# Walking a Nanobody Across the Rhs Protein, One Mutant at a Time

The target is the type IV secretion protein Rhs from Sorangium cellulosum, or possibly one domain of it. Rhs proteins are large repeat-containing proteins, many of which carry toxins used in bacterial competition.

Target sequence: MCRTRPSIDIHGVYRYDVELALDDPASLRGREIWKSRATLVFVVNGEETAVHGMVAELSQAQQLGRSGVSLHFALVPRVWDMTRAPARGTFLNRTVPDIIAQKLQAAGFVEGDDFVLHLSREHQPRERLVQHDRSDFDFIQELCRSAGLSLSFAHGDGRDVLVISDISDTERAQGSRGP

The site combined three kinds of surface. Acidic residues (Asp98, Glu111, Asp113, Glu122, Asp157) lay near its edges. Strands offered greasy side chains, among them Val116, Leu117, Ala154, Val161 and Val163. A loop ran from Glu171 to Ser176.

The binder was a nanobody, numbered sequentially along the chain shown.

Starting sequence: QVQLVESGGGSVQAGGSLRLSCAASGNTSSIQAMGWFRQAPGKEREGVAALIIRFDLPYYADSVKGRFTVSLDNAKNTVYLQMNSLKPEDTALYYCAATTSKRLTKPNDPSQYNYWGQGTQVTVSA

Its second and third binding loops, CDR2 and CDR3, made the contacts. In CDR2, Arg54 paired with the target's Asp113 and Asp157, while Phe55 and Leu57 covered greasy strand residues. In CDR3, Lys102, Arg103 and Lys106 faced target acids. The structures were computed too, and every effect on binding was a model's plausible guess, not a laboratory measurement.

Each mutant was built on the parent sequence, meaning the best design so far.

## F55E + K102Y + R103L + P107N

Phe55 lay against the target's Ala154, His155, Gly156 and Val161. Lys102 paired with Asp113, Arg103 with Glu111, and Pro107 rested on His118. The mutant was predicted to be strongly deleterious, so the parent sequence stayed. The model found no dependable placement for it. A likely reason is charge: the mutations put an acid on a greasy patch and removed two positive partners of target acids.

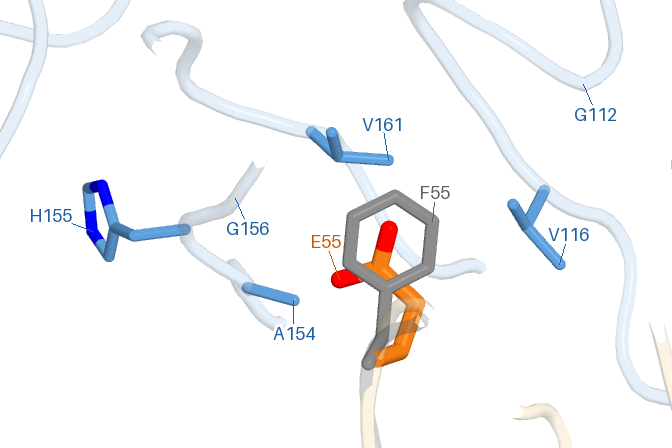
F55E with the target's Gly112, Val116, Ala154, His155, Gly156 and Val161, laid onto the parent's pose; old side chain gray, new one orange, target residues blue. Only one of the repeated predictions is pictured each time, with dashes for its possible hydrogen bonds; the text goes by what most predictions agree on, which may be fewer bonds.

## I52R + R54D + L57F + P107H

Ile52 made only slight contact with the target's Val116 and His118. Arg54 bonded to the backbone of Gly112 and paired with Asp113 and Asp157, Leu57 covered Val163, and Pro107 met His118. Predicted binding was greatly reduced, and the parent sequence was kept. No reliable pose emerged. R54D probably hurt, since it set an acid among acids, though the other three mutations cannot be cleared.

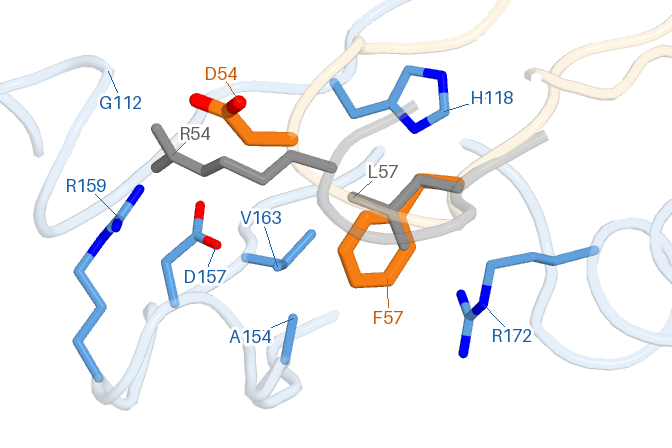
R54D and L57F with the target's Gly112, His118, Ala154, Asp157, Arg159, Val163 and Arg172.

## P58Y + K106I

Pro58 sat on the target's Arg172, and Lys106 formed a salt bridge with Glu122. By the model, this mutant was about as likely to bind as its parent, which was retained. Tyr58 reached Arg172, Ala173, Gln174 and Gly175, and its backbone bonded to His118 and Arg172. Ile106 only grazed Leu119, and the shifted pose cost Tyr59 its contact with Ile167. Perhaps the gains around Tyr58 offset the lost salt bridge.

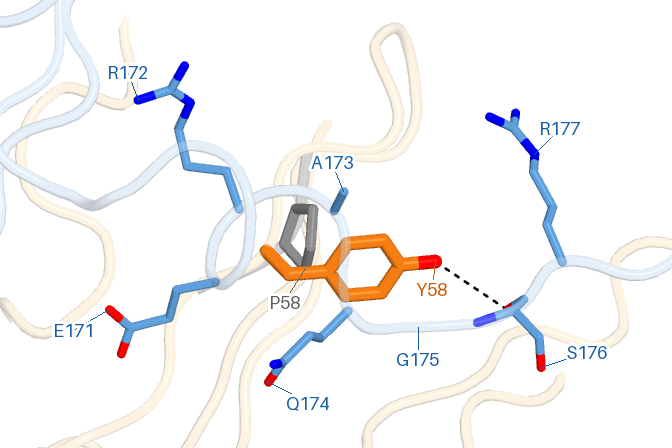
P58Y with the target's Glu171, Arg172, Ala173, Gln174, Gly175, Ser176 and Arg177.

## K106I + Q112E

Lys106 again started from its salt bridge with the target's Glu122, while Gln112 had no steady contact. This mutant ranked far worse in the predictions and was not carried forward. Its pose could not be trusted. K106I had just been harmless beside P58Y, so suspicion leaned toward Q112E, but the contacts do not explain why.

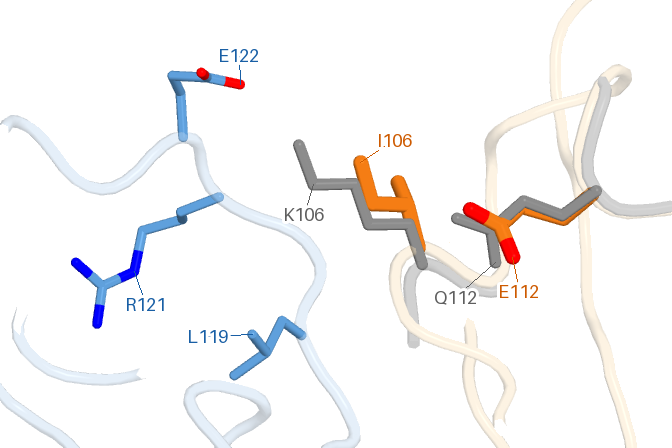
K106I and Q112E with the target's Leu119, Arg121 and Glu122, laid onto the parent's pose.

## F55D + L104I + T105G + K106I

Phe55 covered the target's Ala154, His155, Gly156 and Val161. Leu104 touched Leu117 lightly; Thr105 lay on Leu117 and shared a backbone bond with Leu119; Lys106 paired with Glu122. The model rated the combination much less likely to bind, and the parent sequence stood. It gave no settled arrangement. An acid at 55 would again suit the greasy patch poorly, but four mutations moved together.

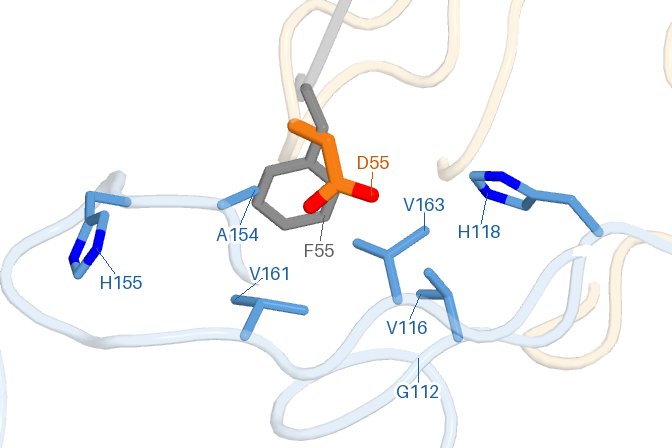
F55D with the target's Gly112, Val116, His118, Ala154, His155, Val161 and Val163.

## R54S + F55K + L57A + K106L

Here Arg54 gave up its pairing with the target's Asp113 and Asp157, Phe55 its greasy patch, Leu57 its contact with Val163, and Lys106 its bridge to Glu122. The mutant was predicted to be severely harmful, leaving the parent unchanged. Its placement was unreliable. Two positive charges were lost opposite acids, and a new one was set against greasy side chains, a plausible but unseparated set of causes.

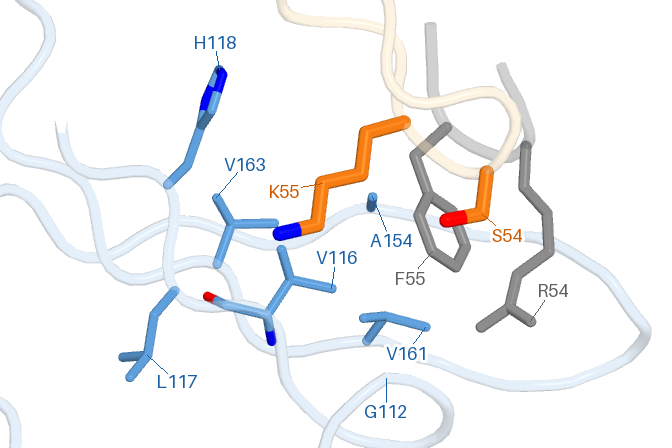
R54S and F55K with the target's Gly112, Val116, Leu117, His118, Ala154, Val161 and Val163, laid onto the parent's pose.

## I52L + L57F + R103G + K106R

Ile52 grazed the target's Val116 and His118, Leu57 covered Val163, Arg103 paired with Glu111, and Lys106 paired with Glu122. Predicted binding fell sharply, and the parent sequence remained. Once more, no firm pose appeared. K106R kept its positive charge, so the loss of charge at 103 is an easier suspect, alongside the reshaped greasy contacts.

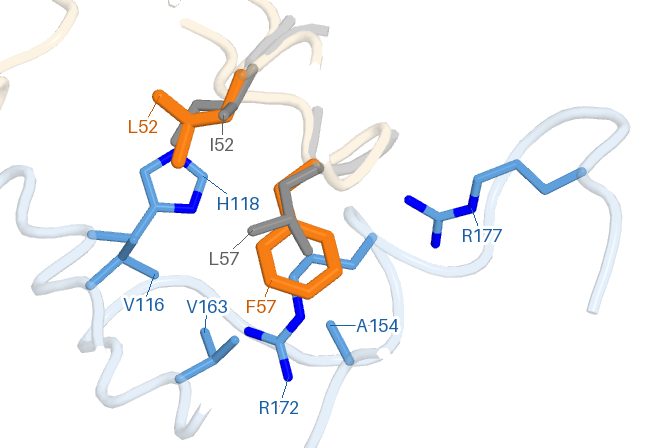
I52L and L57F with the target's Val116, His118, Ala154, Val163, Arg172 and Arg177.

## Y59R + R103K + T105L + P107T

Tyr59 lay on the target's Ile167, Arg103 paired with Glu111, Thr105 met Leu117 and Leu119, and Pro107 rested on His118. By prediction this mutant was much worse, and it was dropped. The model could not place it with confidence. R103K preserved the charge; Y59R, which set a charge where an aromatic ring had met a greasy side chain, may have mattered more.

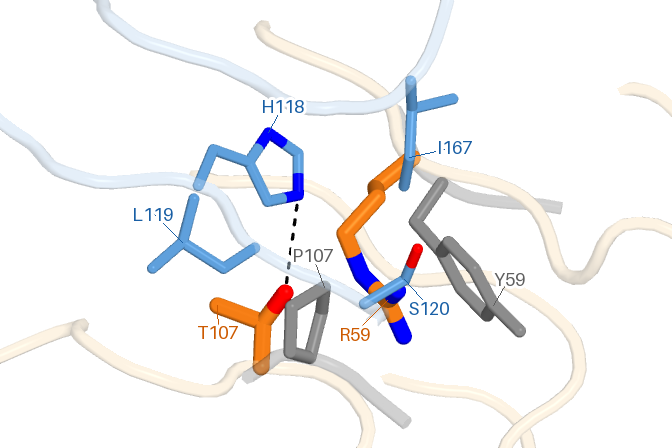
Y59R and P107T with the target's His118, Leu119, Ser120 and Ile167.

## P58T + N108G

Pro58 rested on the target's Arg172, and Asn108 lightly touched Leu119 and Ser120. The pair was predicted to be strongly beneficial and became the new parent sequence. In a shifted pose, the Thr58 side chain bonded to the backbone of Glu171 and Ala173, while its own backbone bonded to His118. Gly108 had no steady contact. Threonine's hydroxyl, which proline lacks, probably helped, though N108G was never separated from it.

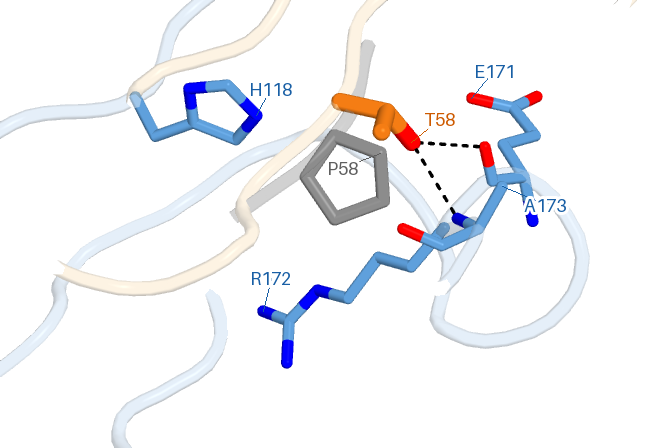
P58T with the target's His118, Glu171, Arg172 and Ala173.

## F55L + D56G

In the new parent, Phe55 covered the target's Val116, Ala154 and Val161, and Asp56 brushed Ala173 and Gln174. The mutant ranked better in the predictions, and both mutations were carried forward. Leu55 kept the same three contacts, Gly56 lay near Arg172 and Ala173, and the binder's Leu51 gained contact with Ala173. Leucine kept position 55 greasy, but the contacts do not show which mutation produced the gain.

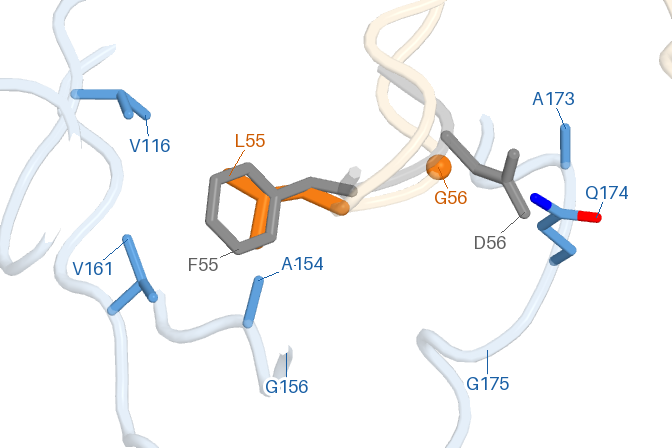
F55L and D56G with the target's Val116, Ala154, Gly156, Val161, Ala173, Gln174 and Gly175.

## L57R + R103H + T105Q + K106A

Leu57 now covered the target's His118 and Val163. Arg103 stayed close to Glu111, Thr105 met Leu117 and Leu119, and Lys106 paired with Glu122. The mutant was predicted to be highly deleterious, and the parent sequence held. No trustworthy pose resulted. A charge beside Val163 was probably unwelcome, and K106A removed a partner for Glu122.

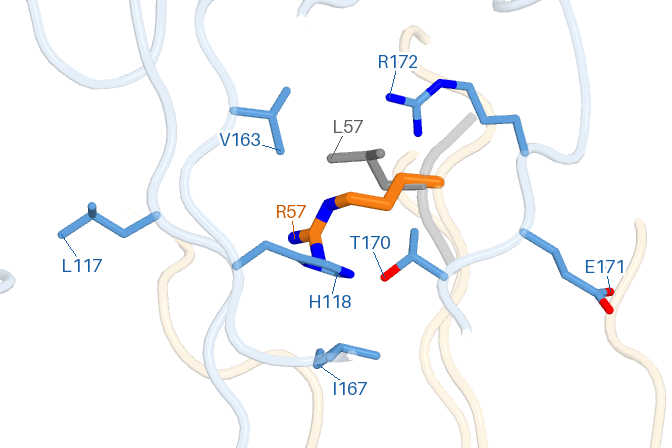
L57R with the target's Leu117, His118, Val163, Ile167, Thr170, Glu171 and Arg172, laid onto the parent's pose.

## L57F + P107Y

Leu57 covered the target's His118 and Val163, and Pro107 met His118 and Ile167. This mutant was far less likely to bind, by the model, so the parent sequence continued. The model gave it no dependable pose. Both mutations kept greasy character, so bulk is the likelier problem: two larger aromatic rings arrived close to His118.

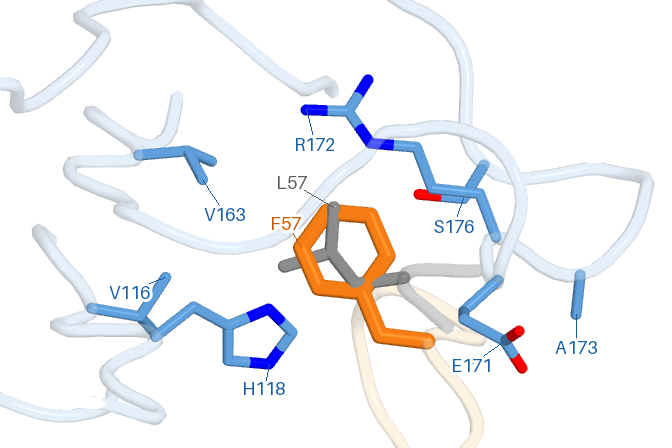
L57F with the target's Val116, His118, Val163, Glu171, Arg172, Ala173 and Ser176.

## I53F + R54G + L57N + Y59D

Ile53 had no steady contact. Arg54 bonded to the backbone of the target's Gly112 and Asp113 and paired with Asp157, despite nearby Arg159. Leu57 covered His118 and Val163, and Tyr59 lay on Ile167. Predicted binding was drastically reduced, and the parent sequence was kept. The pose was not dependable. The mutations removed a positive charge facing acids and two greasy contacts, any of which could have contributed.

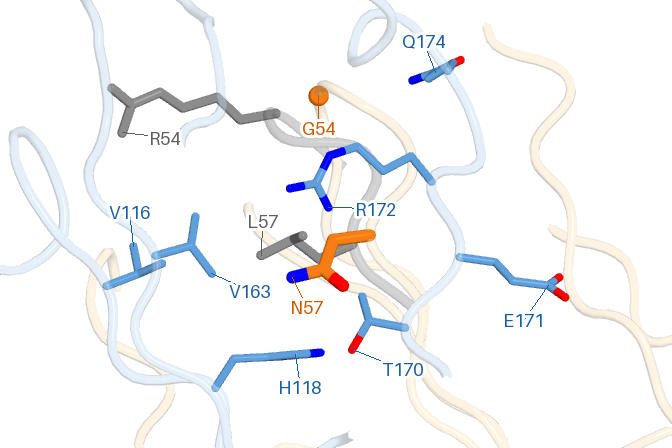
R54G and L57N with the target's Val116, His118, Val163, Thr170, Glu171, Arg172 and Gln174, laid onto the parent's pose.

## G56D + T58P + K106I + G108N

Gly56 lay lightly by the target's Arg172 and Ala173. Thr58 bonded to His118 and Glu171, Lys106 paired with Glu122, and Gly108 touched nothing steadily. The mutant ranked far worse by prediction and was set aside, although this time its pose held. Pro58 met Glu171 without the hydrogen bonds, Ile106 touched Leu119 and Glu122, and Asn108 brushed Ser120. Arg103 gained a salt bridge with Glu111, but Leu51 lost Ala173. The lost polar contacts at 58 are a likely cause, not an isolated one.

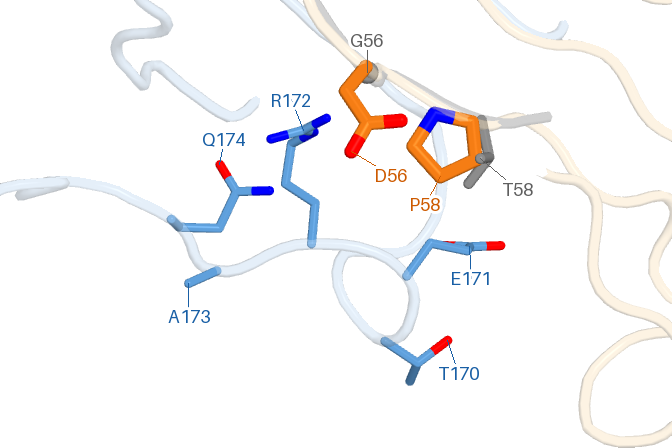
G56D and T58P with the target's Thr170, Glu171, Arg172, Ala173 and Gln174.

## L55F + L104I + P107M + G108N

Leu55 covered the target's Val116, Ala154 and Val161, Leu104 grazed Leu117, Pro107 met His118 and Ile167, and Gly108 was idle. The combination was predicted to be beneficial, and all four mutations entered the parent sequence. Phe55 covered Ala154, His155, Gly156 and Val161. Met107 kept His118 and shared a backbone bond with Leu119, the Asn108 side chain bonded to the backbone of Ser120, and Ile104 made slight contacts. Arg54 lost its packing on Asp157 and Thr105 its contact with Leu117. The added polar contacts may have outweighed those losses, but no single mutation earned the credit.

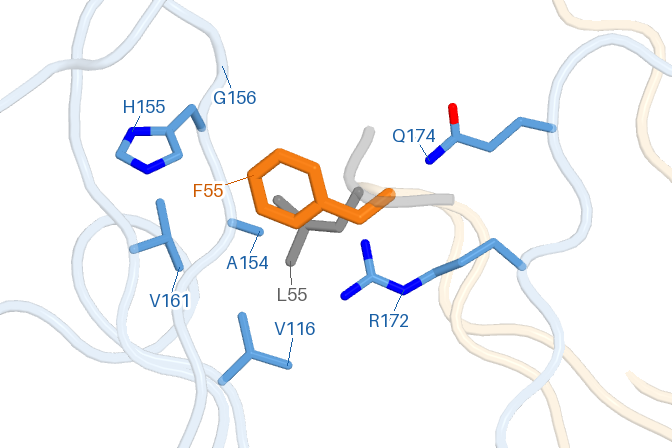
L55F with the target's Val116, Ala154, His155, Gly156, Val161, Arg172 and Gln174.

## F55N + T105Y

Phe55 covered the target's Ala154, His155, Gly156 and Val161, while Thr105 only brushed Leu119 and Arg121. The mutant was predicted to be markedly harmful, and the parent sequence survived. Its pose was uncertain. Polar asparagine was probably a poor replacement on that greasy patch, though T105Y was not tested apart from it.

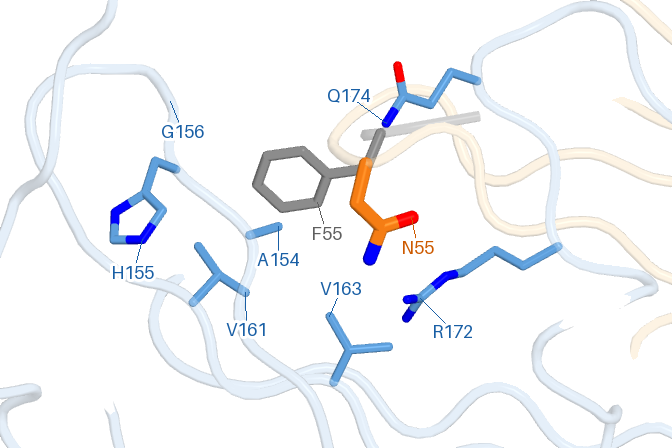
F55N with the target's Ala154, His155, Gly156, Val161, Val163, Arg172 and Gln174.

## I52L + Y59W + R103F + I104V

Ile52 now covered the target's Val116 and His118, Tyr59 met Ser120 and Ile167, Arg103 paired with Asp98 and Glu111, and Ile104 made slight contacts. Predicted binding was much reduced, and the parent sequence stayed. The model could not settle the complex. R103F stood out because it removed a positive charge facing two acids; the other three swaps were greasy or aromatic replacements of similar kind.

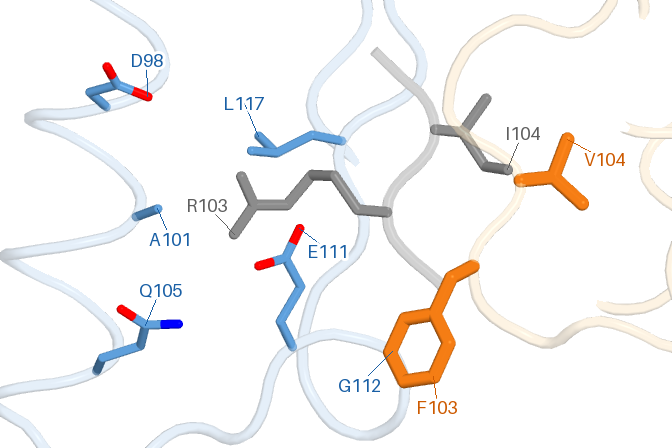
R103F and I104V with the target's Asp98, Ala101, Gln105, Glu111, Gly112 and Leu117.

## I104S + N108L

Ile104 lightly touched the target's Glu111, Leu117 and Leu119, and the Asn108 side chain bonded to the backbone of Ser120. The mutant ranked far worse in the predictions and was not adopted. Ser104 gained contacts with Val116 and Leu117, including a bond to the latter's backbone, but Leu108 had no steady contact. In the shifted pose, Ile52 lost Val116 and His118. Leucine could not replace asparagine's polar bond, which may explain part of the drop.

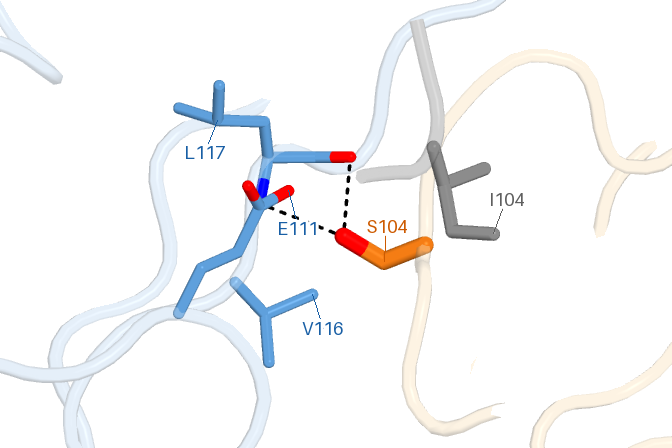
I104S with the target's Glu111, Val116 and Leu117.

## The final design

The best design was therefore the parent sequence that came out of L55F + L104I + P107M + G108N. It was predicted to be far better than the start, from which it differed by D56G, P58T, L104I and P107M.

Final sequence: QVQLVESGGGSVQAGGSLRLSCAASGNTSSIQAMGWFRQAPGKEREGVAALIIRFGLTYYADSVKGRFTVSLDNAKNTVYLQMNSLKPEDTALYYCAATTSKRITKMNDPSQYNYWGQGTQVTVSA

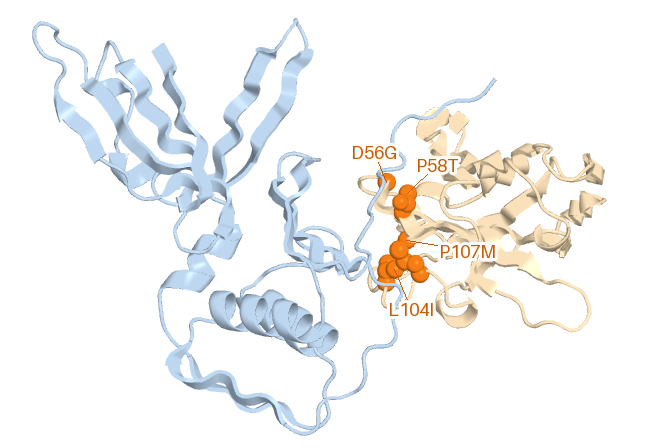
The whole final complex, target pale blue and binder pale orange, with the side chains that differ from the start as orange spheres.

## What this target wants from a binder

The predictions favored a greasy center ringed by positive charge. Position 55 called for a greasy side chain: phenylalanine and leucine both served, while every mutant with an acid, lysine or asparagine there did badly. Position 57 favored leucine; phenylalanine, alanine, arginine and asparagine all appeared in failing combinations. Tyrosine at 59 and isoleucine at 52 were likewise best left alone.

Arginine at 54 and 103 and lysine at 102 suited the target's acids, and no mutant that replaced any of them ranked better. Even R103K failed, though in company. Lysine at 106 paired with Glu122, yet K106I was once harmless, so that bridge looked useful rather than essential.

At 58, a small polar side chain that could bond to the backbone of Glu171 was favored over proline. At 108, asparagine bonded well to Ser120, though glycine was also tolerated. Methionine suited 107 in the best combination.

The things to avoid were acids facing acids, charges on the greasy patch and extra bulk near His118. Most mutations traveled in groups, so these remain leanings, not proofs.